# Substitutions in a nanobody against a glycine betaine transporter's binding domain

A loop phenylalanine is the most distinctive residue of this site, which also takes in a tyrosine on a strand and two short helical stretches rich in threonine and isoleucine. The target is the ABC-type glycine betaine transport system substrate-binding domain-containing protein from Enterobacterales, and the binder was a nanobody. No binding was measured: every structure and outcome here is a computed prediction.

Target sequence: MRLTSRLLGLLSATLLFTASVHAAPLILATKSFTEQHILSALTVQYLQKKGFQVQPQTNIATVISRNAMINKQVDMTWEYTGTSLIIFNHIKERMTPEQSYETVKRLDAKHGLVWLKPADMNNTYAFAMQRKRAEDEHINTMTF

Starting nanobody: EVQLVESGGGLVQAGGSLRLSCVASGISIFSYFAAWYRQPPGNERDWVATIEDGVTDYADSVKGRFTVSRDNAKNTLYLQMNSLEPEDTATYYCWDAMKAIWGQGTLVTVSS

In silico complex, binder last:
Amino acid sequence: MRLTSRLLGLLSATLLFTASVHAAPLILATKSFTEQHILSALTVQYLQKKGFQVQPQTNIATVISRNAMINKQVDMTWEYTGTSLIIFNHIKERMTPEQSYETVKRLDAKHGLVWLKPADMNNTYAFAMQRKRAEDEHINTMTF
Amino acid sequence: EVQLVESGGGLVQAGGSLRLSCVASGISIFSYFAAWYRQPPGNERDWVATIEDGVTDYADSVKGRFTVSRDNAKNTLYLQMNSLEPEDTATYYCWDAMKAIWGQGTLVTVSS
């Protein structure tokens, strides 16, 4: 009598659970002054309630933060529209806060950045994100 | 309302020095990102220097001669200008990132 081993069928369920790949934390560059730290804390709380992991990096200089976002090393920051308008986009004309925001939003889109403005804030500064990360995480509004 | 007021401009001979000041009224401190620009007569406004949190940067034409600094206790931005050349003749403006505002300017004239 041939004994055929039928026990091999019980070993097929080595579940190769790929460990759940958690999305990398959203990296929030925060400048060194108090208003930036306050905005960072509010942003972290808001996004954590939405189910995101957020890692603030503090004391990040403006030019470094800009370059890091363009190079995908930082995902987001609170930035003054005047800084992007004048320093990064070289616009020399005086503009109203509203004109500055809309101009910066249009120009920075060419660098792979998106600007989001909470409804309750004026146009002197707003939230900037790296576009690919904003798209991947489905972030297209900020409501505090 | 916040205003920036530049001072310290004037007539100076080539090789001389001036120190410009920019005082912000109505707000306690410059943002950590501020700049000096200059507008030579008949020309566009050009970048001179930036300062953020002690990190400074300069246009090549002024590097080694000009120094930007900040005194937070006085709410004042400074530009120390040494070894002045006739090409440094311009109206000098300060700029603050937080409010996106310019000062009214101070004229520097460098005679040969």

Numbering runs sequentially along each chain rather than following an antibody scheme. Each variant was made from, and compared with, the best design so far, called the parent.

## 1. Y32R + F33L

In the nanobody's CDR1, Tyr32 lay against target Phe33, while its neighbor, the nanobody's own Phe33, rested on target Thr62, Thr83 and Ile87. The variant was inferior by the score, and the starting design remained the parent. It could not be placed reliably on the target. Losing two adjacent rings may have cost packing, but their effects could not be separated.

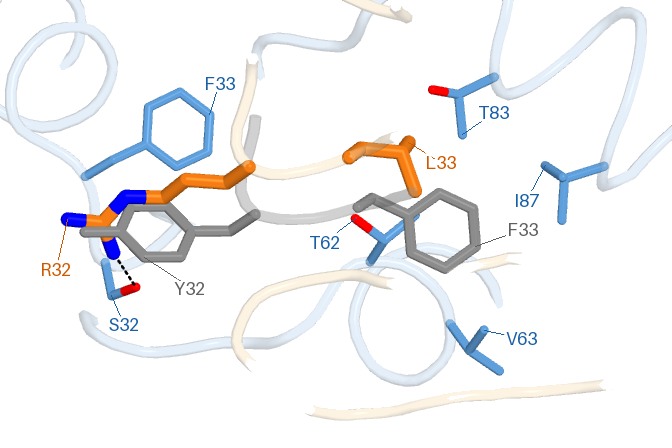
Y32R + F33L near target Phe33, Thr62, Thr83 and Ile87, with old side chains in gray, new ones in orange and target residues in blue. Each close-up shows one of several predicted models, with close polar atoms joined by dashes; some don't hold up in repeat predictions, and the text doesn't count them.

## 2. Y32S + D53E

Tyr32 again started against target Phe33, and Asp53 in CDR2 was hydrogen-bonded to target Ser32. The pair was predicted to be deleterious and was dropped. No dependable binding mode emerged. Serine covers little of an aromatic ring, and glutamate's extra methylene may have misplaced the carboxylate.

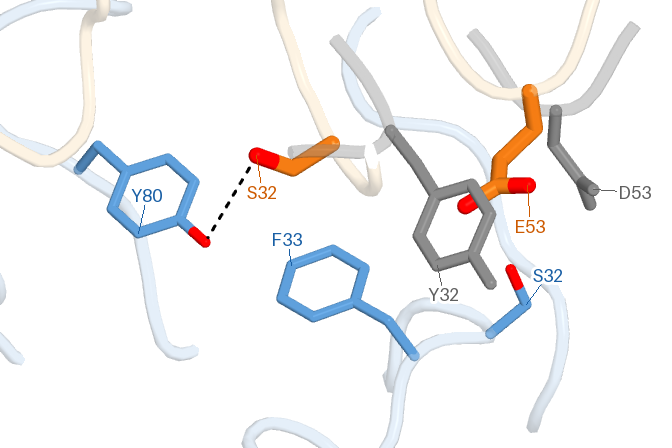
Y32S + D53E with target Ser32, Phe33 and Tyr80.

## 3. T50M + W95Q

Thr50 in CDR2 only grazed target Ile87, whereas Trp95 in CDR3 spread across the target helix at Gly82, Thr83, Ile86 and Ile87. By the score, this variant was inferior to the parent, which stayed. Its placement was uncertain. A polar amide may have suited the isoleucine surface poorly, or the longer methionine may have crowded it.

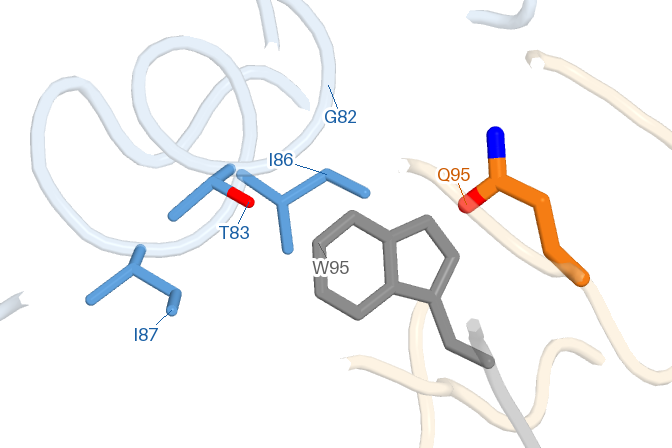
W95Q beside target Gly82, Thr83, Ile86 and Ile87.

## 4. F33L + K99F

The nanobody's Phe33 touched target Thr62, Thr83 and Ile87, and Lys99 in CDR3 had no consistent partner. The variant proved superior by the score and became the parent.

Leu33 kept Thr62 and Ile87, while Phe99 made no stable contact. Tyr32 now hydrogen-bonded to target Thr83, Thr50 packed against target Ile87, and Val55 reached target Ala61. Trp95 lost target Thr83, and framework Trp102 lost target Arg94. The smaller leucine may have left room for Tyr32 to reach Thr83, though the gain belonged to the pair.

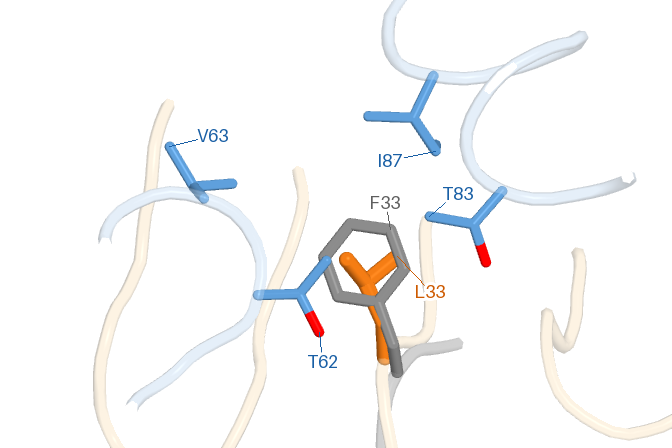
F33L with target Thr62, Val63, Thr83 and Ile87.

## 5. S31G + A35G

These CDR1 residues sat at the margins, Ser31 brushing target Ser32 and Ala35 brushing target Ile87. The prediction was deleterious, so the parent was kept. The complex was poorly defined, which such slight contacts hardly explain. Two glycines may have loosened the nanobody's backbone.

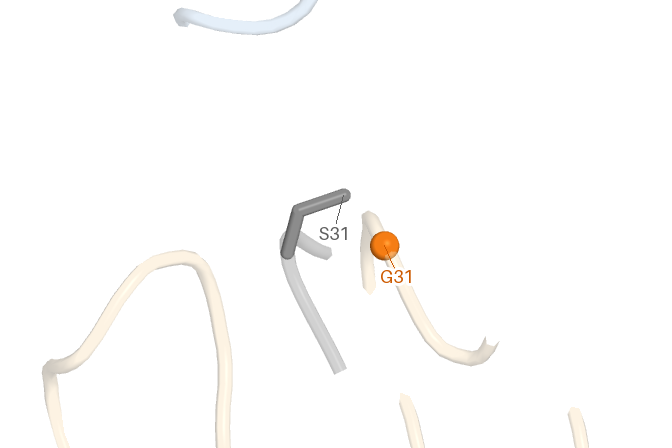
S31G, with no target residue close enough to be drawn.

## 6. Y32F + A97R

In this parent, Tyr32 packed against target Lys31, Phe33 and Tyr80 and hydrogen-bonded to target Glu79 and Thr83. Ala97 in CDR3 just reached target Tyr80 and Thr83. The variant was far inferior by the score and was discarded. No trustworthy model of the complex resulted. Phenylalanine lacks the hydroxyl for those side-chain bonds, and arginine was probably hard to fit so near the helix.

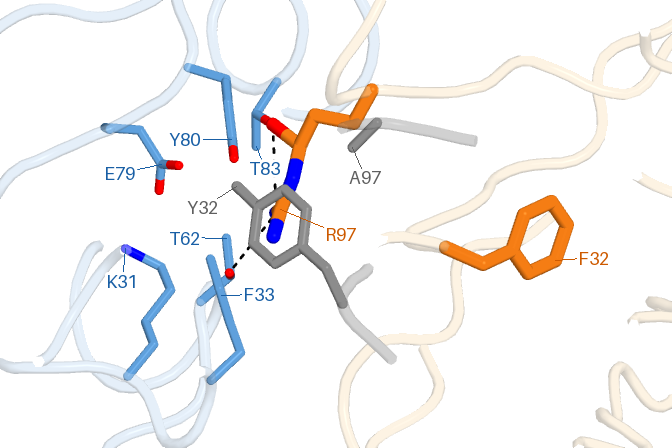
A97R + Y32F with target Lys31, Phe33, Glu79, Tyr80 and Thr83.

## 7. A35V + D53W

Ala35 made glancing contact with target Ile87, and Asp53 held its hydrogen bond to target Ser32. Together the substitutions were predicted to be deleterious, and neither was kept. The nanobody's position was unresolved. A bulky indole cannot accept a hydrogen bond as a carboxylate does, which may have mattered, as may the added bulk of valine.

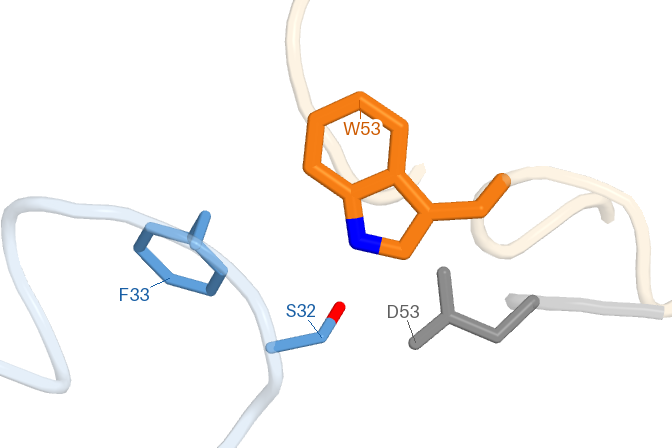
D53W beside target Ser32 and Phe33.

## 8. S31G + M98A

Ser31 lay at the edge of target Ser32, while Met98 in CDR3 rested on two target rings, Phe33 and Tyr80. The result was inferior by the score, leaving the parent in place. Again there was no reliable complex to inspect. Alanine was probably too short to cover either ring, although the glycine may have contributed.

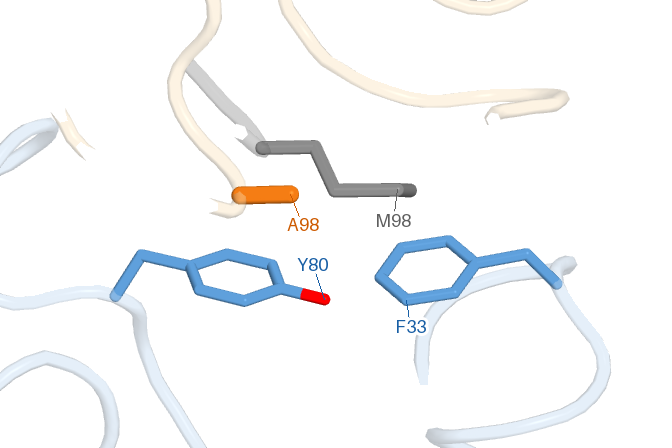
M98A with target Phe33 and Tyr80.

## 9. Y32F + M98L

Both Tyr32 and Met98 packed against target Phe33 and Tyr80. Tyr32 also touched target Lys31 and bonded to target Glu79 and Thr83. This pair was predicted to be strongly deleterious and was set aside. Its binding mode was unclear. Y32F had now appeared in two large losses, casting suspicion on the missing hydroxyl, but branched leucine may also have fitted the rings less well than flexible methionine.

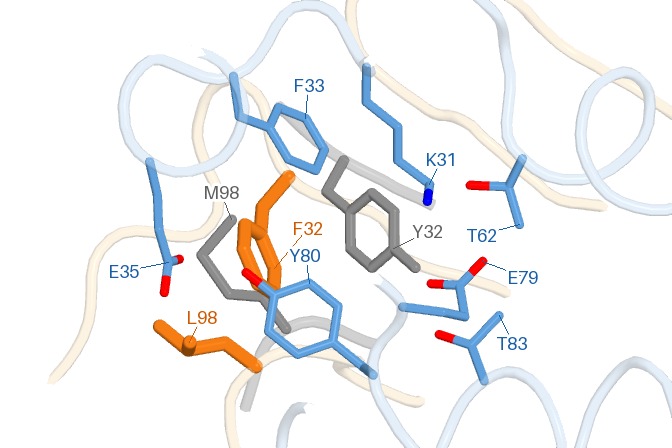
Y32F + M98L with target Lys31, Phe33, Glu79, Tyr80 and Thr83.

## 10. S31G + L33F + A35G + A97L

Leu33 packed against target Thr62 and Ile87. The others touched the target only lightly: Ser31 at Ser32, Ala35 at Ile87, and Ala97 at Tyr80 and Thr83. The score placed this variant far below the parent, which was retained. No convincing arrangement was found. It combined the glycines of variant 5 with extra bulk at two positions facing the helices, so crowding may have compounded a looser backbone.

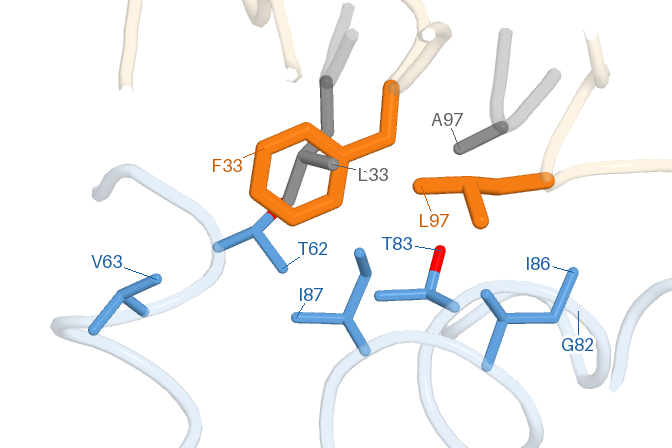
L33F + A97L with target Thr62, Thr83, Ile86 and Ile87.

## 11. V55Y + A100N

Val55 in CDR2 lay on target Ala61 and Ile64, and Ala100 in CDR3 had no regular contact. The combination was predicted to be beneficial and was carried forward.

Tyr55 packed against target Val63, and Asn100 reached target Gly82. Framework Tyr37 gained target Lys92 but lost a hydrogen bond to the backbone of target Ile86, and Thr50 lost its packing on target Ile87. The larger side chains may have extended the interface on both sides, with the ring suiting the aliphatic patch around Val63.

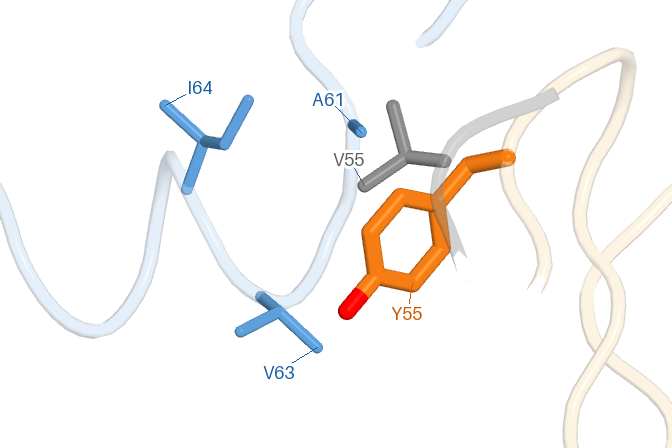
V55Y beside target Ala61, Val63 and Ile64.

## 12. S31D + A34M + W95V + M98R

Trp95 covered target Gly82, Thr83, Ile86 and Ile87, and Met98 lay on target Phe33 and Tyr80. In CDR1, Ser31 skimmed target Phe33 and Ala34 had no lasting contact. Superior by the score, this variant replaced the parent.

Val95 made no steady contact, but Ala97 now packed against target Ile86 and Ile87 and formed a backbone-to-backbone hydrogen bond with target Thr83. Removing the indole plausibly let CDR3 settle onto the helix. Removal alone may not suffice, since variant 3, with glutamine there, had been inferior.

Arg98 kept target Tyr80, a suitable partner for its long, flat-ended side chain. Asp31 still only skimmed the target, and Met34 stayed clear. Tyr32 lost target Lys31 and both hydrogen bonds, so those were dispensable in this arrangement.

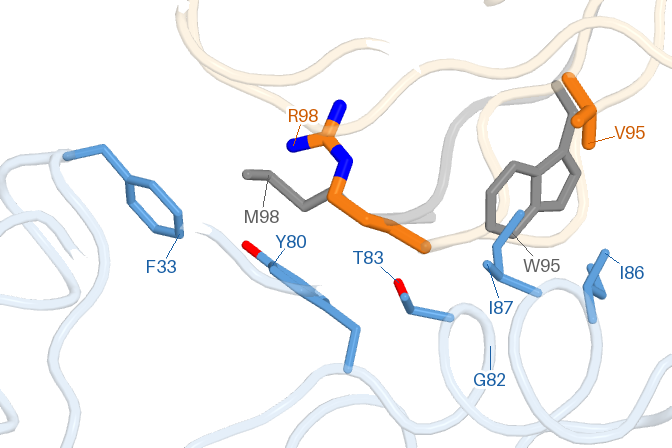
W95V + M98R with target Phe33, Tyr80, Thr83, Ile86 and Ile87.

## 13. G54S + T56L

Neither Gly54 nor Thr56 in CDR2 had a persistent target contact. The pair was predicted to be beneficial, and both were kept. The new residues also stayed off the target, so contacts did not explain the gain. Replacing glycine may have steadied the loop carrying Glu52, Asp53 and Tyr55.

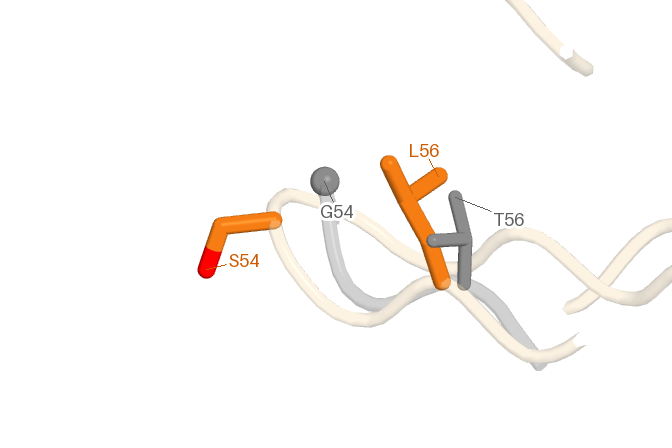
G54S + T56L, with no target residue near enough to be drawn.

## 14. Y32W + L33Y + A97T + R98M

All four positions engaged the target: Tyr32 on Phe33, Leu33 on Thr62 and Ile87, Arg98 on Tyr80, and Ala97 on Ile86 and Ile87, with its backbone bond to Thr83. The variant was markedly inferior by the score and went no further. It had no well-defined position on the target. Three side chains grew at the center of the interface, making crowding a plausible cause.

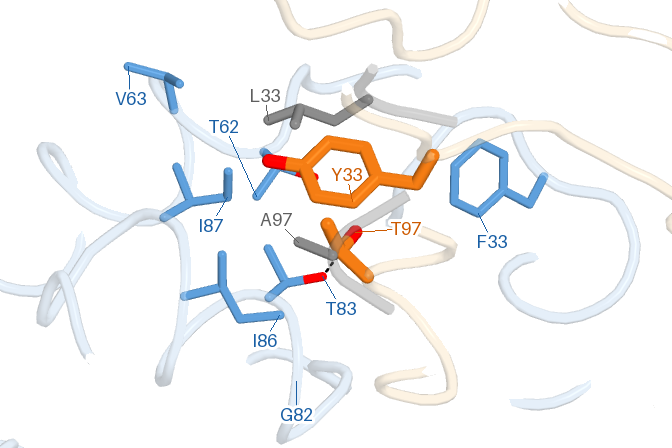
A97T + L33Y with target Phe33, Thr62, Thr83, Ile86 and Ile87.

## 15. L33P + D53G

Leu33 bridged target Thr62 and Ile87, and Asp53 bonded to target Ser32. A deleterious effect was predicted, and the parent stood.

Pro33 packed against target Phe33 instead, and Gly53 had no stable partner. Tyr32 gained packing and a hydrogen bond with target Glu35, while Trp102 lost target Ile86. The new contacts apparently did not make up for losing the bridge between the helices and the bond to Ser32.

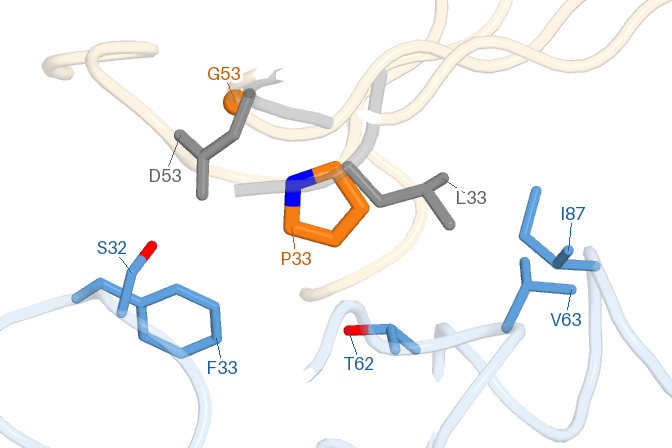
L33P + D53G with target Ser32, Phe33, Thr62 and Ile87.

## 16. E52Y + D53K

Glu52 in CDR2 packed against target Ala61 and Thr62 and hydrogen-bonded to both the backbone and side chain of Thr62. Asp53 bonded to target Ser32. The pair was predicted to be severely deleterious and was not adopted. The complex could not be modelled with confidence. Thr62 lies at the start of a helix, where exposed backbone amides favor a carboxylate, and losing both acids probably removed this polar anchor.

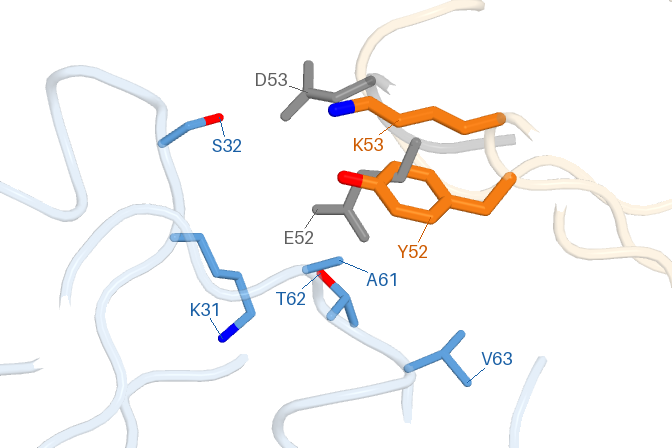
E52Y + D53K with target Lys31, Ser32, Ala61, Thr62 and Val63.

## 17. S28T + I29L + F30G

These three CDR1 residues made no sustained contact with the target. The variant was superior by the score and became the parent.

The replacements did not engage the target either. However, Tyr32 gained packing and a hydrogen bond with target Glu35, and Glu52 now packed against target Phe33. A reshaped CDR1 may have repositioned the contacting residues, though no single substitution could be credited.

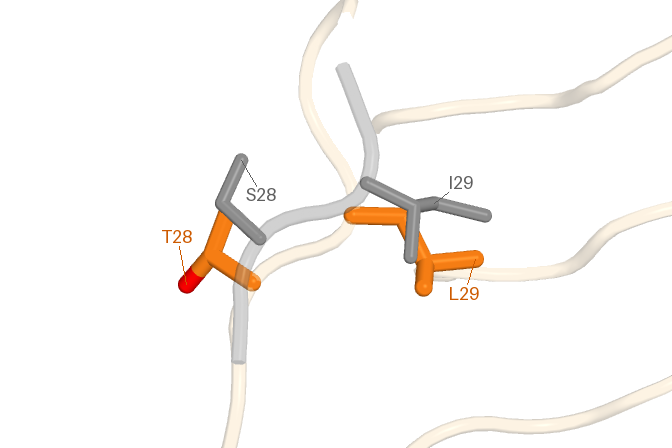
S28T + I29L, with no target residue within drawing range.

## 18. Y32V + A97S + R98H + N100Y

Tyr32 lay on target Phe33 and Glu35, bonding to the latter, and Arg98 lay on target Tyr80. Ala97 held target Thr83, Ile86 and Ile87. Asn100 by now packed against target Ile86 and bonded to the backbone of target Glu93. By the score, the variant was far inferior, and the parent was retained.

The nanobody shifted on the target, and Val32 lost steady contact. Ser97 left the isoleucines for target Gly82 and Thr83, hydrogen-bonding to both. His98 packed against and bonded to target Tyr80. Tyr100 kept the Glu93 bond and spread over target Gly82, Leu85, Ile86, Arg94 and Met95.

Elsewhere, Leu33 traded target Thr62 for Ile86, and Thr50 regained target Ile87. Tyr37 lost target Ile87, Glu52 lost target Ala61, and framework Arg45 approached the like-charged target Arg94. The richer CDR3 contacts seem to have come at the expense of the wider fit.

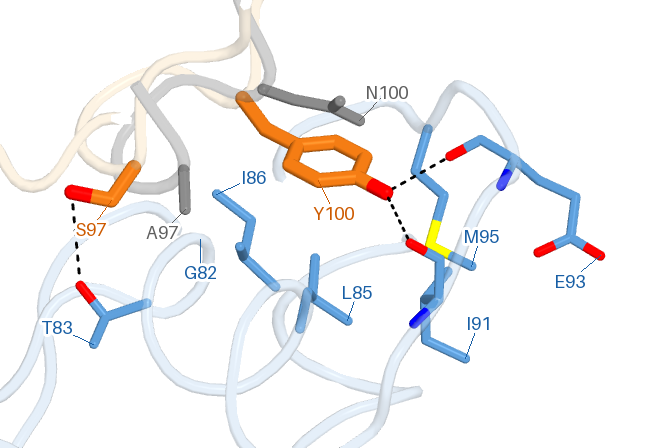
N100Y + A97S with target Gly82, Thr83, Leu85, Ile86, Glu93 and Met95.

## The best design

Variant 17 was the best overall, combining the substitutions of variants 4, 11, 12, 13 and 17. It was far superior to the start by the score, and its interface was predicted with confidence.

Final nanobody: EVQLVESGGGLVQAGGSLRLSCVASGITLGDYLMAWYRQPPGNERDWVATIEDSYLDYADSVKGRFTVSRDNAKNTLYLQMNSLEPEDTATYYCVDARFNIWGQGTLVTVSS

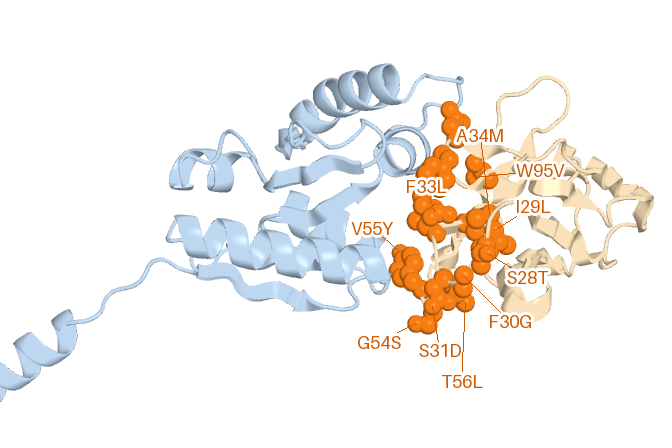
The whole final complex, with the target in pale blue, the nanobody in pale orange and side chains that differ from the start as orange spheres.

## What the predictions favor for this target

Along the target helix bearing Thr83, Ile86 and Ile87, the predictions favored close, nonpolar packing. Ala97 was small enough to bring its backbone to Thr83, with a compact valine at position 95, and Leu33 spanned target Ile87 and Thr62. Framework Tyr37, Arg45 and Trp102 packed against target Lys92, with the two aromatics also covering the isoleucines. Asn100 added a bond to the target's Glu93 backbone.

The target's aromatics were best met by long or flat side chains: Tyr32 on Phe33, with its hydroxyl available to Glu35, Arg98 on Tyr80, and Phe99, which in the final model reached Tyr80 and Thr124. In CDR2, the favored designs kept the carboxylate of Glu52 on target Thr62, retained Asp53, and laid Tyr55 over target Ala61, Val63 and Ile64.

The predictions argued against replacing Tyr32 or Asp53, enlarging Ala97, placing glycine at position 31, and removing both CDR2 acids, since every variant that did so was inferior. These substitutions always came with others, so their individual costs remain inferences. Changes outside the contact surface could also be beneficial, while extra local contacts were no guarantee of a better design.